# Design review: a nanobody against a Mesorhizobium helix-turn-helix regulator

The target is a helix-turn-helix transcriptional regulator from an unclassified Mesorhizobium.

Target sequence: MSIQALSDGGDETDGVLTDREKEVLLWAAAGKTSSETSQIVGLTERTVKWHTMRAREAFGVATTTQAVVEAVRKRLIHP

Starting nanobody, numbered sequentially along the chain: QVQLQESGGGVVGPGGSLRLACAFSGRDASFFNVAWFRQTPGEERDFVAAIRWYGSRTSYGDFVEGRFTITRDNAKNTVNLQMNFLKPEDTADYYCAAIEFSEDEPARIYWGQGTQVTVSS

A model of the two together, with the target as the first chain:
């Protein structure tokens, strides 16, 4: 069983987004579609969209663009 | 913090081969997710190939069609792209990009400066 909570190390310092969510938002900020992002990160497009949905939920926003803005404001990513 | 420098570009005939290298300075390349992109003037950067830092899994853009291979060379601290059976439509600037995740810093994409590949008849 793959346990992301123990394998990510230092999750209490990150608090809001997983590394996968950060990566997905970085590629979105670089102008990549969910389909292209899925190829870059080696995930299905459905999984990429799920990660963007999780990021939107974490920030209480409706769009991926808004999630990117929030992640930048919280210093979780640097586009 | 980390700097990337591409090399290996040049001019080659159709069907030829080139090997690109993305050299890392300042940090160990094996801790980065690394990808190659290509760009023609006026276009967005198109995904070519990627290699993940953990498990070294690879992925390729559809247009690659088995012609390119991405690898790590830990001894040289590079990520390389072997390009075989080159076609005129492969003509582009090729860029490497890298992401490292850190608890202490925002995640970001580091880009190299690019290396030109020209496939001419």
């Amino acid at each position: 069983m793959s346990i992301q909570a123990l394998s990510d190390g230092g999750d209490e310092t990150d608090g809001v987004l997983t590394d996968r969510e950060k990566e997905v938002l970085l590629w979105a900020a670089a102008g990549k579609t969910s389909s292209e992002t899925s190829q870059i990160v080696g995930l299905t497009e459905r999984t990429v969209k799920w990660h963007t949905m999780r990021a939107r939920e974490a920030f209480g926003v409706a769009t991926t663009t808004q999630a990117v803005v929030e992640a930048v404001r919280k210093r979780l990513i640097h586009p | 913090q980390v700097q990337l420098q591409e090399s290996g570009g040049g001019v080659v005939g159709p069907g030829g081969s080139l090997r690109l290298a993305c050299a890392f300075s300042g940090r160990d390349a094996s801790f980065f997710n690394v990808a190659w992109f290509r760009q023609t003037p006026g276009e967005e950067r198109d995904f070519v190939a990627a290699i993940r830092w953990y498990g070294s899994r690879t992925s390729y853009g559809d247009f690659v069609e088995g012609r390119f291979t991405i690898t790590r060379d830990n001894a040289k601290n590079t990520v390389n792209l072997q390009m075989n059976f080159l076609k005129p439509e492969d003509t582009a600037d090729y860029y490497c990009a890298a992401i490292e995740f850190s608890e202490d810093e925002p995640a970001r994409i580091y880009w190299g400066q690019g290396t030109q590949v020209t496939v001419s008849s």

All structures and binding effects here are computed predictions, presumably reasonable but not measured.

## Step 1: N33Y

In short, the prediction for N33Y is far worse. Asn33, in the binder's CDR1, hydrogen-bonds to target Glu23, and with tyrosine the binder cannot be placed reliably. The ring may be too bulky for this polar contact.

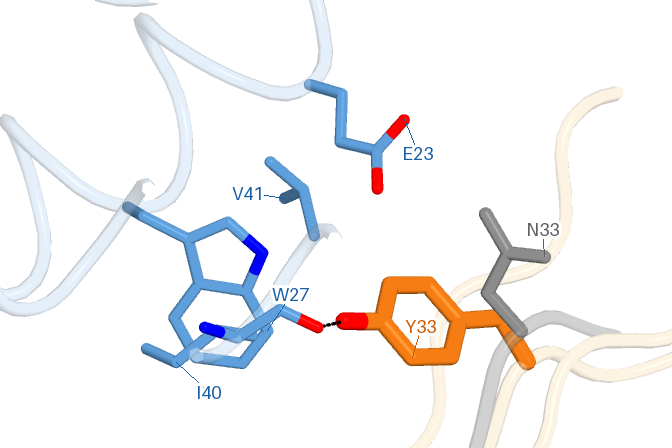
N33Y beside target Glu23 and Trp27, with the old side chain gray, the new one orange and target residues blue. These views use one predicted model apiece and draw its polar contacts as dashes; only those that persist from model to model count as bonds in the text.

## Step 2: A97L

Carrying A97L, the nanobody is predicted to bind far worse than the incumbent, still the starting design. Ala97 in CDR3 only grazes target Trp27, and leucine leaves no dependable complex, suggesting little spare room beside that ring.

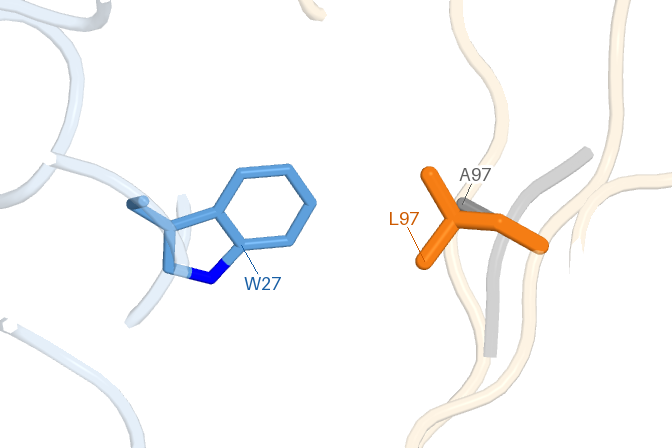
A97L beside target Trp27.

## Step 3: I99V

Consider I99V: predicted affinity rises, and the variant becomes the incumbent. Ile99 in CDR3 lies against target Glu23, Leu26 and Trp27, while valine gives up Leu26 and keeps the others. One methyl group smaller, it may sit more comfortably against this helix.

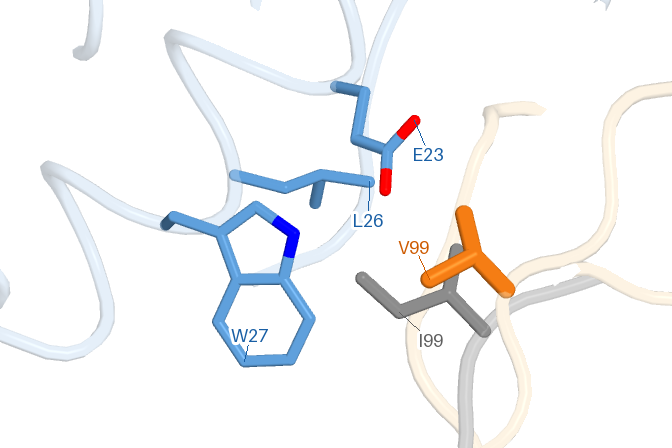
I99V with target Glu23, Leu26 and Trp27.

## Step 4: R57S+V99I+R108H

In a word, the forecast for R57S+V99I+R108H is worse. In CDR2, Ser57 loses arginine's hydrogen bond to the backbone of target Gly42, and Arg52 now sits near the like-charged target Arg20. In CDR3, Ile99 regains target Leu26, while His108 stays against target His78 and adds a hydrogen bond to its backbone. Undoing step 3 plausibly contributes, though the substitutions are not separated here.

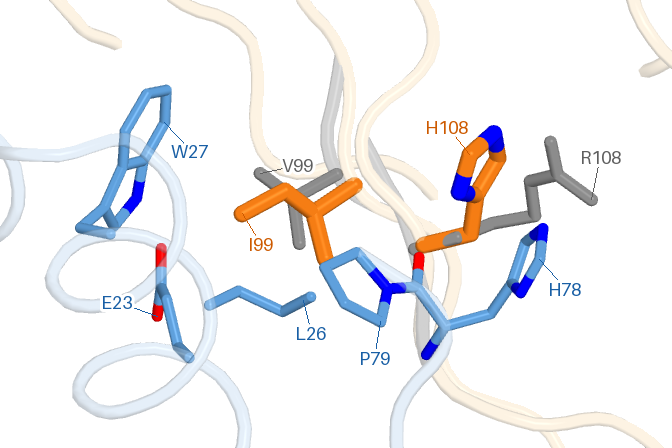
V99I and R108H with target Glu23, Leu26, Trp27 and His78.

## Step 5: R108W

With R108W, the binder is expected to bind much more weakly than the incumbent. Its Arg108 rests against target His78, and tryptophan yields no credible docking. A broad, rigid ring may not fit where a flexible chain does.

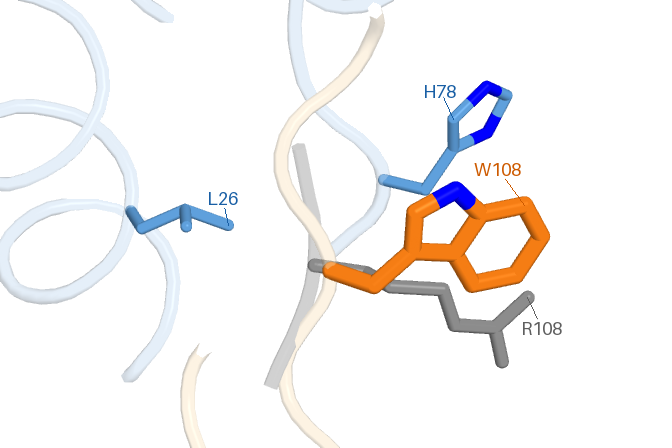
R108W near target Leu26 and His78.

## Step 6: R57G+F101L+R108D

Take R57G+F101L+R108D: computed affinity drops sharply. In the incumbent, Arg57 bonds to the backbone of target Gly42, Phe101 in CDR3 covers target Asp19 and Glu23, and Arg108 meets target His78. The variant's placement is uncertain, and no single substitution can be blamed.

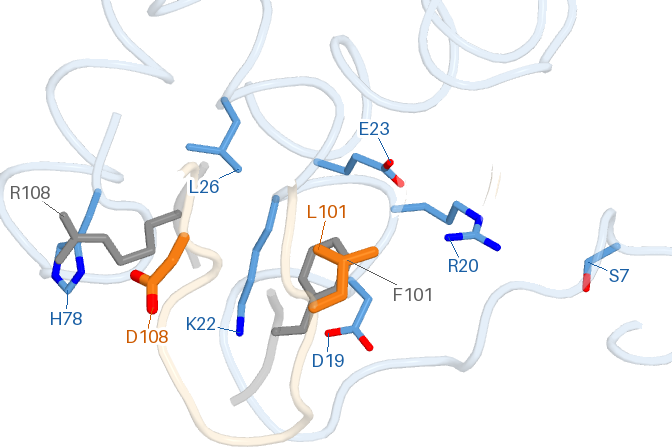
F101L and R108D with target Asp19, Glu23 and His78.

## Step 7: R108E

The predicted verdict on R108E is far worse. Replacing the arginine against target His78 with glutamate leaves no trustworthy binding mode. Charge reversal may matter, as it might in step 6, but neutral tryptophan also fares badly, so arginine's shape probably counts too.

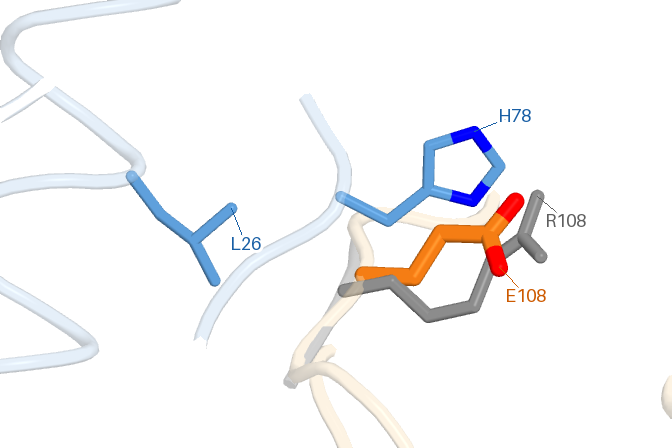
R108E near target Leu26 and His78.

## Step 8: R27Y+F31L+A50V

Carrying R27Y+F31L+A50V, the nanobody is modelled as binding far worse than the incumbent. In CDR1, Tyr27 reaches target Met1 where arginine had no stable partner, and position 31 stays unengaged. In CDR2, Val50 brushes target Gln39 as well as the Ile40 that alanine grazed.

Elsewhere, binder Asn33 and Arg52 lose their hydrogen bond and salt bridge to target Glu23, and binder Ser59 loses its bond to the backbone of target Gln39. These polar losses probably outweigh the new contacts, which include Arg52 meeting target Gly42 and the Gln39 backbone.

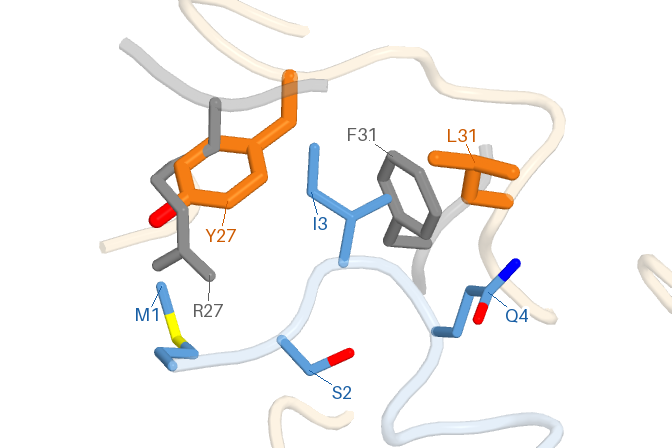
R27Y and F31L near target Met1 through Gln4.

## Step 9: Y54P

Consider Y54P: expected affinity falls far below the incumbent's. Tyr54 in CDR2 leans on target Ala5, and the proline variant finds no reliable position. Proline removes the ring and restricts the loop's backbone, and either could be responsible.

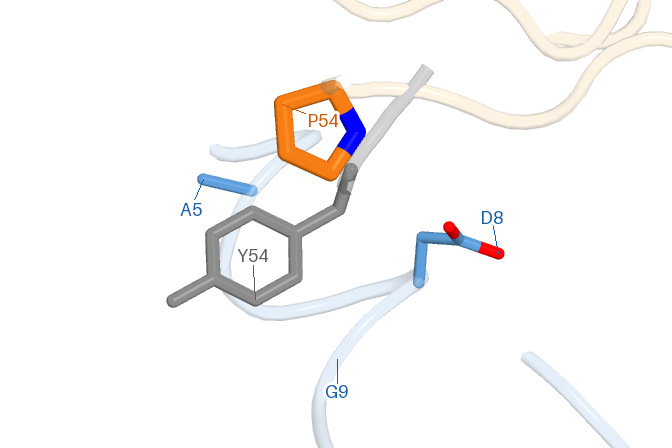
Y54P laid onto the earlier design's pose, near target Ala5, Asp8 and Gly9.

## Step 10: F31L+A50V+I109L

In one word, F31L+A50V+I109L is computed to be worse. Binder position 31 remains unengaged, and position 50 still grazes target Ile40. In CDR3, Leu109 keeps isoleucine's contact with target Trp27, loses Leu26 and gains a backbone-to-backbone hydrogen bond with target His78.

As in step 8, binder Arg52 loses target Glu23 and binder Ser59 loses target Gln39. That casts suspicion on the shared F31L and A50V, though neither is tested alone.

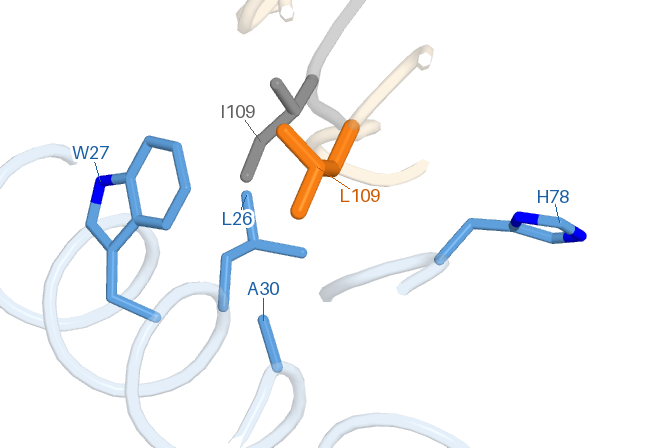
I109L with target Leu26, Trp27 and His78.

## Step 11: F101W

Bearing F101W, the binder is predicted to hold the target far less well than the incumbent. Its Phe101 lies across target Asp19 and Glu23, whereas tryptophan gives no convincing complex. The larger ring may overfill the space beside this helix.

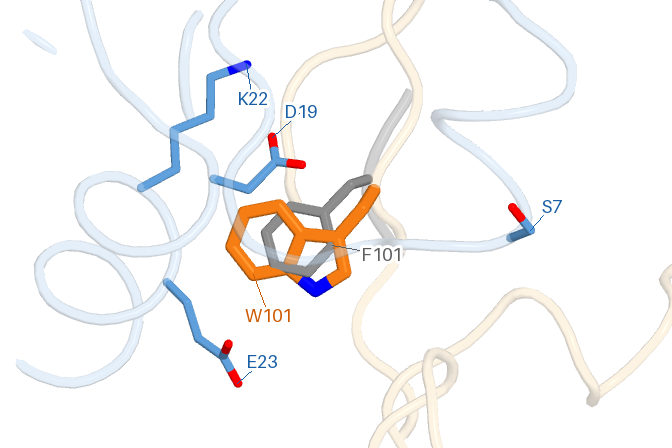
F101W with target Asp19, Lys22 and Glu23.

## Step 12: F101V

Take F101V: modelled affinity is greatly lowered. Valine fails to hold phenylalanine's contacts with target Asp19 and Glu23. Binder Val99 also leaves target Glu23, binder Ala107 leaves target Lys22, and binder Arg52 nears target Arg20. Valine seems too short to keep this stretch of CDR3 seated.

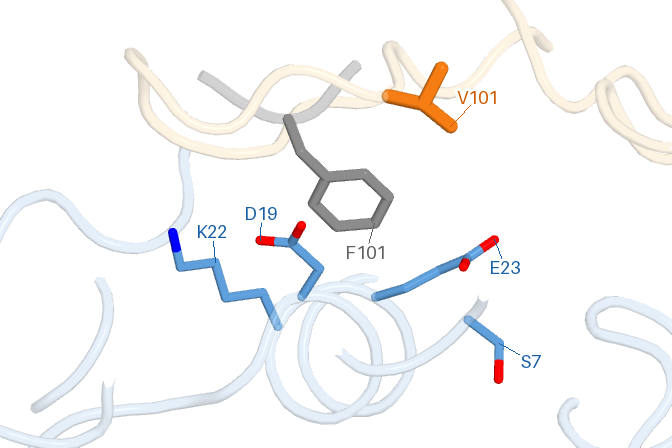
F101V with target Asp19, Lys22 and Glu23.

## Step 13: R52L

Summed up, the outlook computed for R52L is far worse. Binder Arg52 forms salt bridges with target Asp8 and Glu23 and touches Val41. Leucine keeps only the Val41 contact, and framework Asp62 loses its hydrogen bond to target Gln39. Nonpolar contact apparently cannot replace the charge pairing.

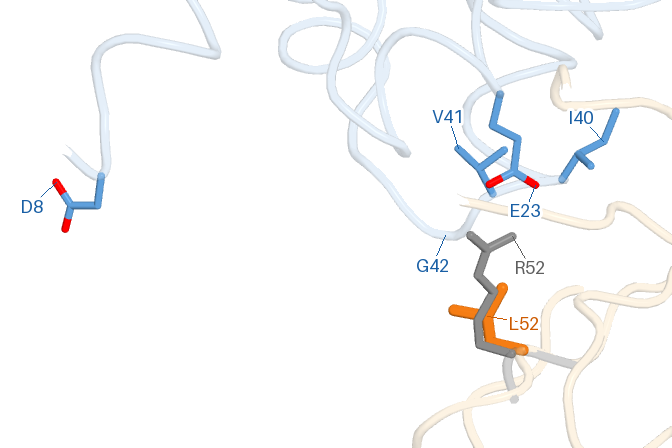
R52L with target Asp8, Glu23 and Val41.

## Step 14: R57E+F101L+E103S

Carrying R57E+F101L+E103S, the nanobody is predicted to bind far better and becomes the incumbent. Its Glu57 gives up arginine's bond to target Gly42, its Leu101 keeps the contacts with target Asp19 and Glu23, and CDR3 position 103 has no lasting partner before or after. Binder Val99 loses target Glu23, and binder Arg52 comes close to target Arg20.

These contacts do not explain the gain, and no substitution can take sole credit. They do suggest that leucine has the reach that valine lacks at 101.

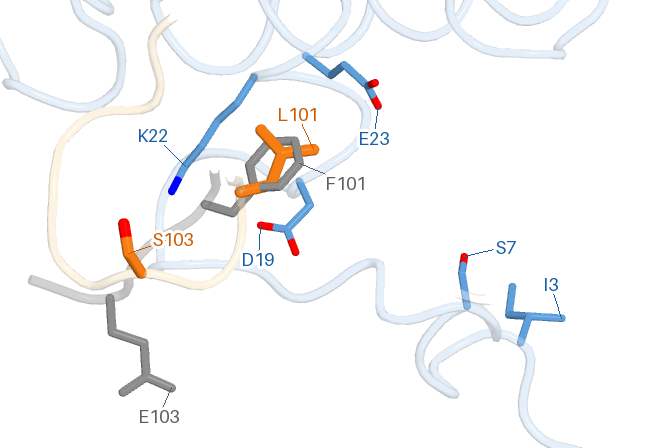
F101L and E103S with target Asp19, Lys22 and Glu23.

## Step 15: R52Y+S59E+L101D

Consider R52Y+S59E+L101D: predicted affinity falls steeply. The substitutions replace the arginine paired with target Glu23, the serine bonded to target Gln39 and the leucine over target Asp19 and Glu23. No reliable complex emerges. Removing a positive charge and adding acids near an acidic patch is a plausible cause.

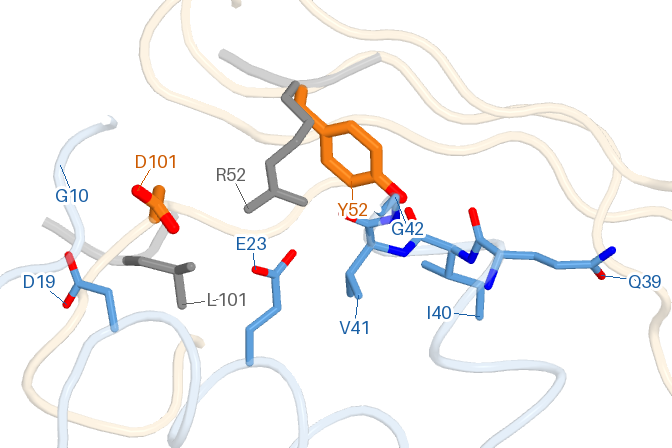
R52Y and L101D laid onto the earlier design's pose, near target Asp19, Glu23 and Val41.

## Step 16: W53K

The one-word prediction for W53K is better, making this the incumbent. Neither tryptophan nor lysine at this CDR2 position contacts the target consistently. However, binder Arg52 regains target Val41 and binder Val99 regains target Glu23, so the benefit may come indirectly from how the loops settle.

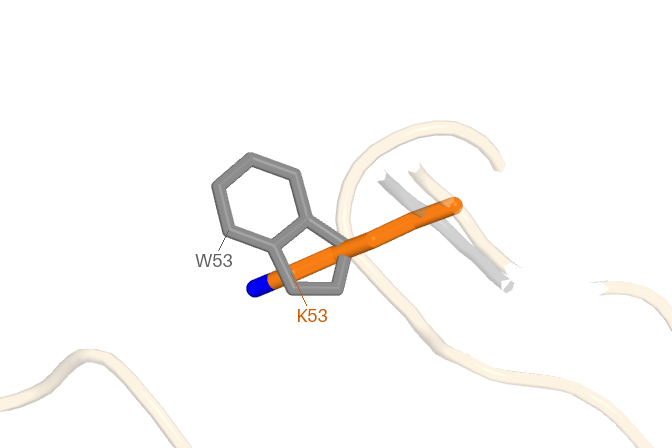
W53K, with no target residue close enough to be drawn.

## Step 17: N33E+S59D+S102R

With N33E+S59D+S102R, the binder is expected to bind far worse than the incumbent. Beforehand, its Asn33 only brushes target Glu23, its Ser59 bonds to the backbone of target Gln39, and its Ser102 in CDR3 has no regular partner. Afterwards, the docking is uncertain. Repulsion between Glu33 and target Glu23 is one possible cause, untested on its own.

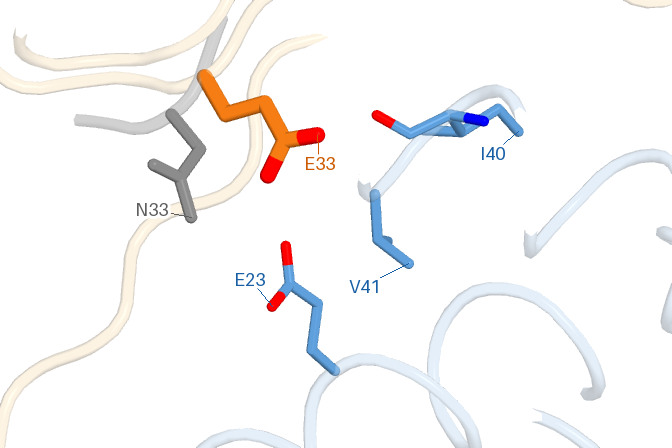
N33E near target Glu23, Ile40 and Val41.

## Step 18: A97Y

Take A97Y: computed affinity is far lower than the incumbent's. Tyrosine presses against target Trp27, which alanine only skims, but binder Val99 and Leu101 both lose target Glu23, and binder Arg52 loses target Val41. Together with step 2, this suggests that bulk at 97 pries the surrounding interface apart.

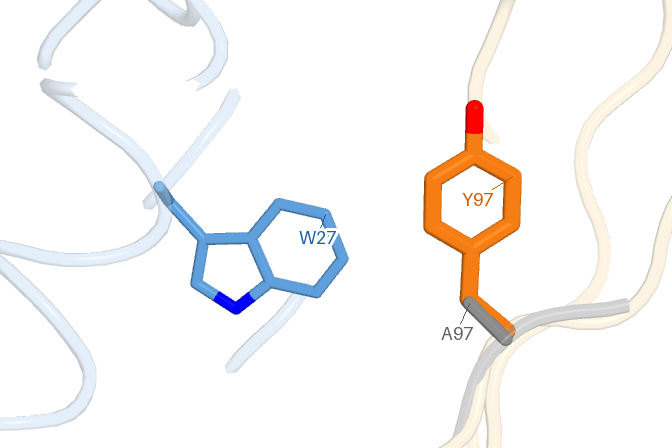
A97Y beside target Trp27.

## Step 19: L101E

Put briefly, L101E is predicted to be far worse. Leucine's packing against target Asp19 and Glu23 gives way to a negative charge close to Glu23, which probably repels it.

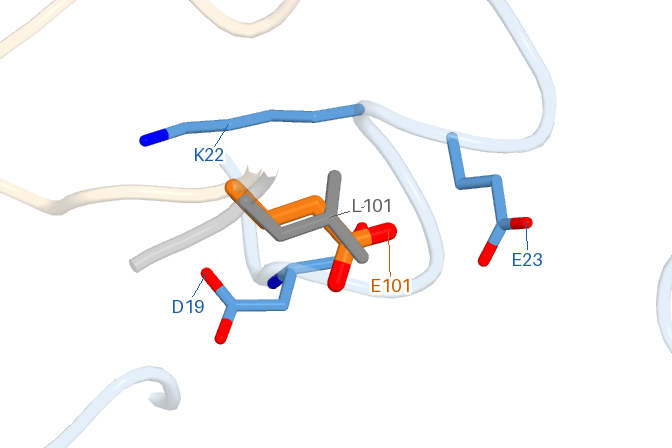
L101E with target Asp19, Lys22 and Glu23.

## The final design

The best design overall comes from step 16. It carries W53K+R57E+I99V+F101L+E103S and is predicted to bind far better than the start, with a confidently modelled interface.

Final sequence: QVQLQESGGGVVGPGGSLRLACAFSGRDASFFNVAWFRQTPGEERDFVAAIRKYGSETSYGDFVEGRFTITRDNAKNTVNLQMNFLKPEDTADYYCAAVELSSDEPARIYWGQGTQVTVSS

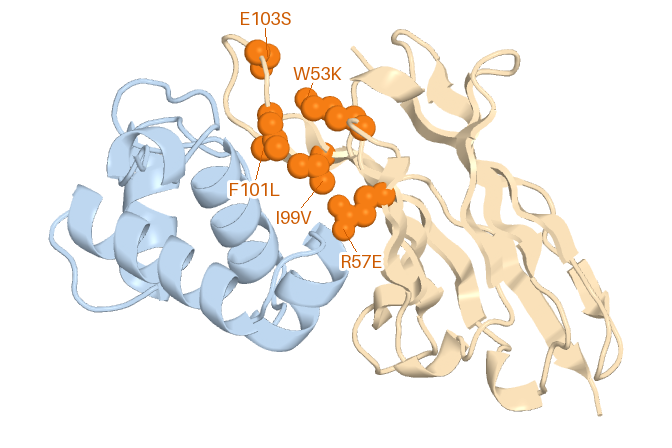
The final complex, with the target pale blue, the binder pale orange and side chains that differ from the start as orange spheres.

## What this target wants from a binder

The predictions favor a nonpolar surface around target Trp27, supplied by binder Phe37, Val99, Ile109 and Trp111. Fit appears to matter more than bulk: valine beats isoleucine at 99, and alanine far outperforms leucine or tyrosine at 97.

At the target's acidic Asp19 and Glu23, they favor binder Arg52 for its salt bridge to Glu23, and leucine or phenylalanine at 101 for packing. Near the target's C-terminus, binder Pro106 meets Arg75 and Ile77, binder Ala107 pairs backbones with Leu76 and His78, and binder Arg108 rests on His78.

On the other flank, binder Phe47 packs against target Gln39 and Ile40, binder Ser59 and Asp62 hydrogen-bond to Gln39, and binder Arg45 makes a backbone hydrogen bond with target Lys32, though none is tested alone. Binder Lys53 and the combination of Glu57, Leu101 and Ser103 are worth keeping, even though direct contacts do not account for their gains.

The predictions argue against tyrosine at binder position 33, leucine at 52, proline at 54, valine, tryptophan or an acid at 101, and tryptophan or an acid at 108. They also disfavor gaining a contact at the cost of the salt bridge to target Glu23.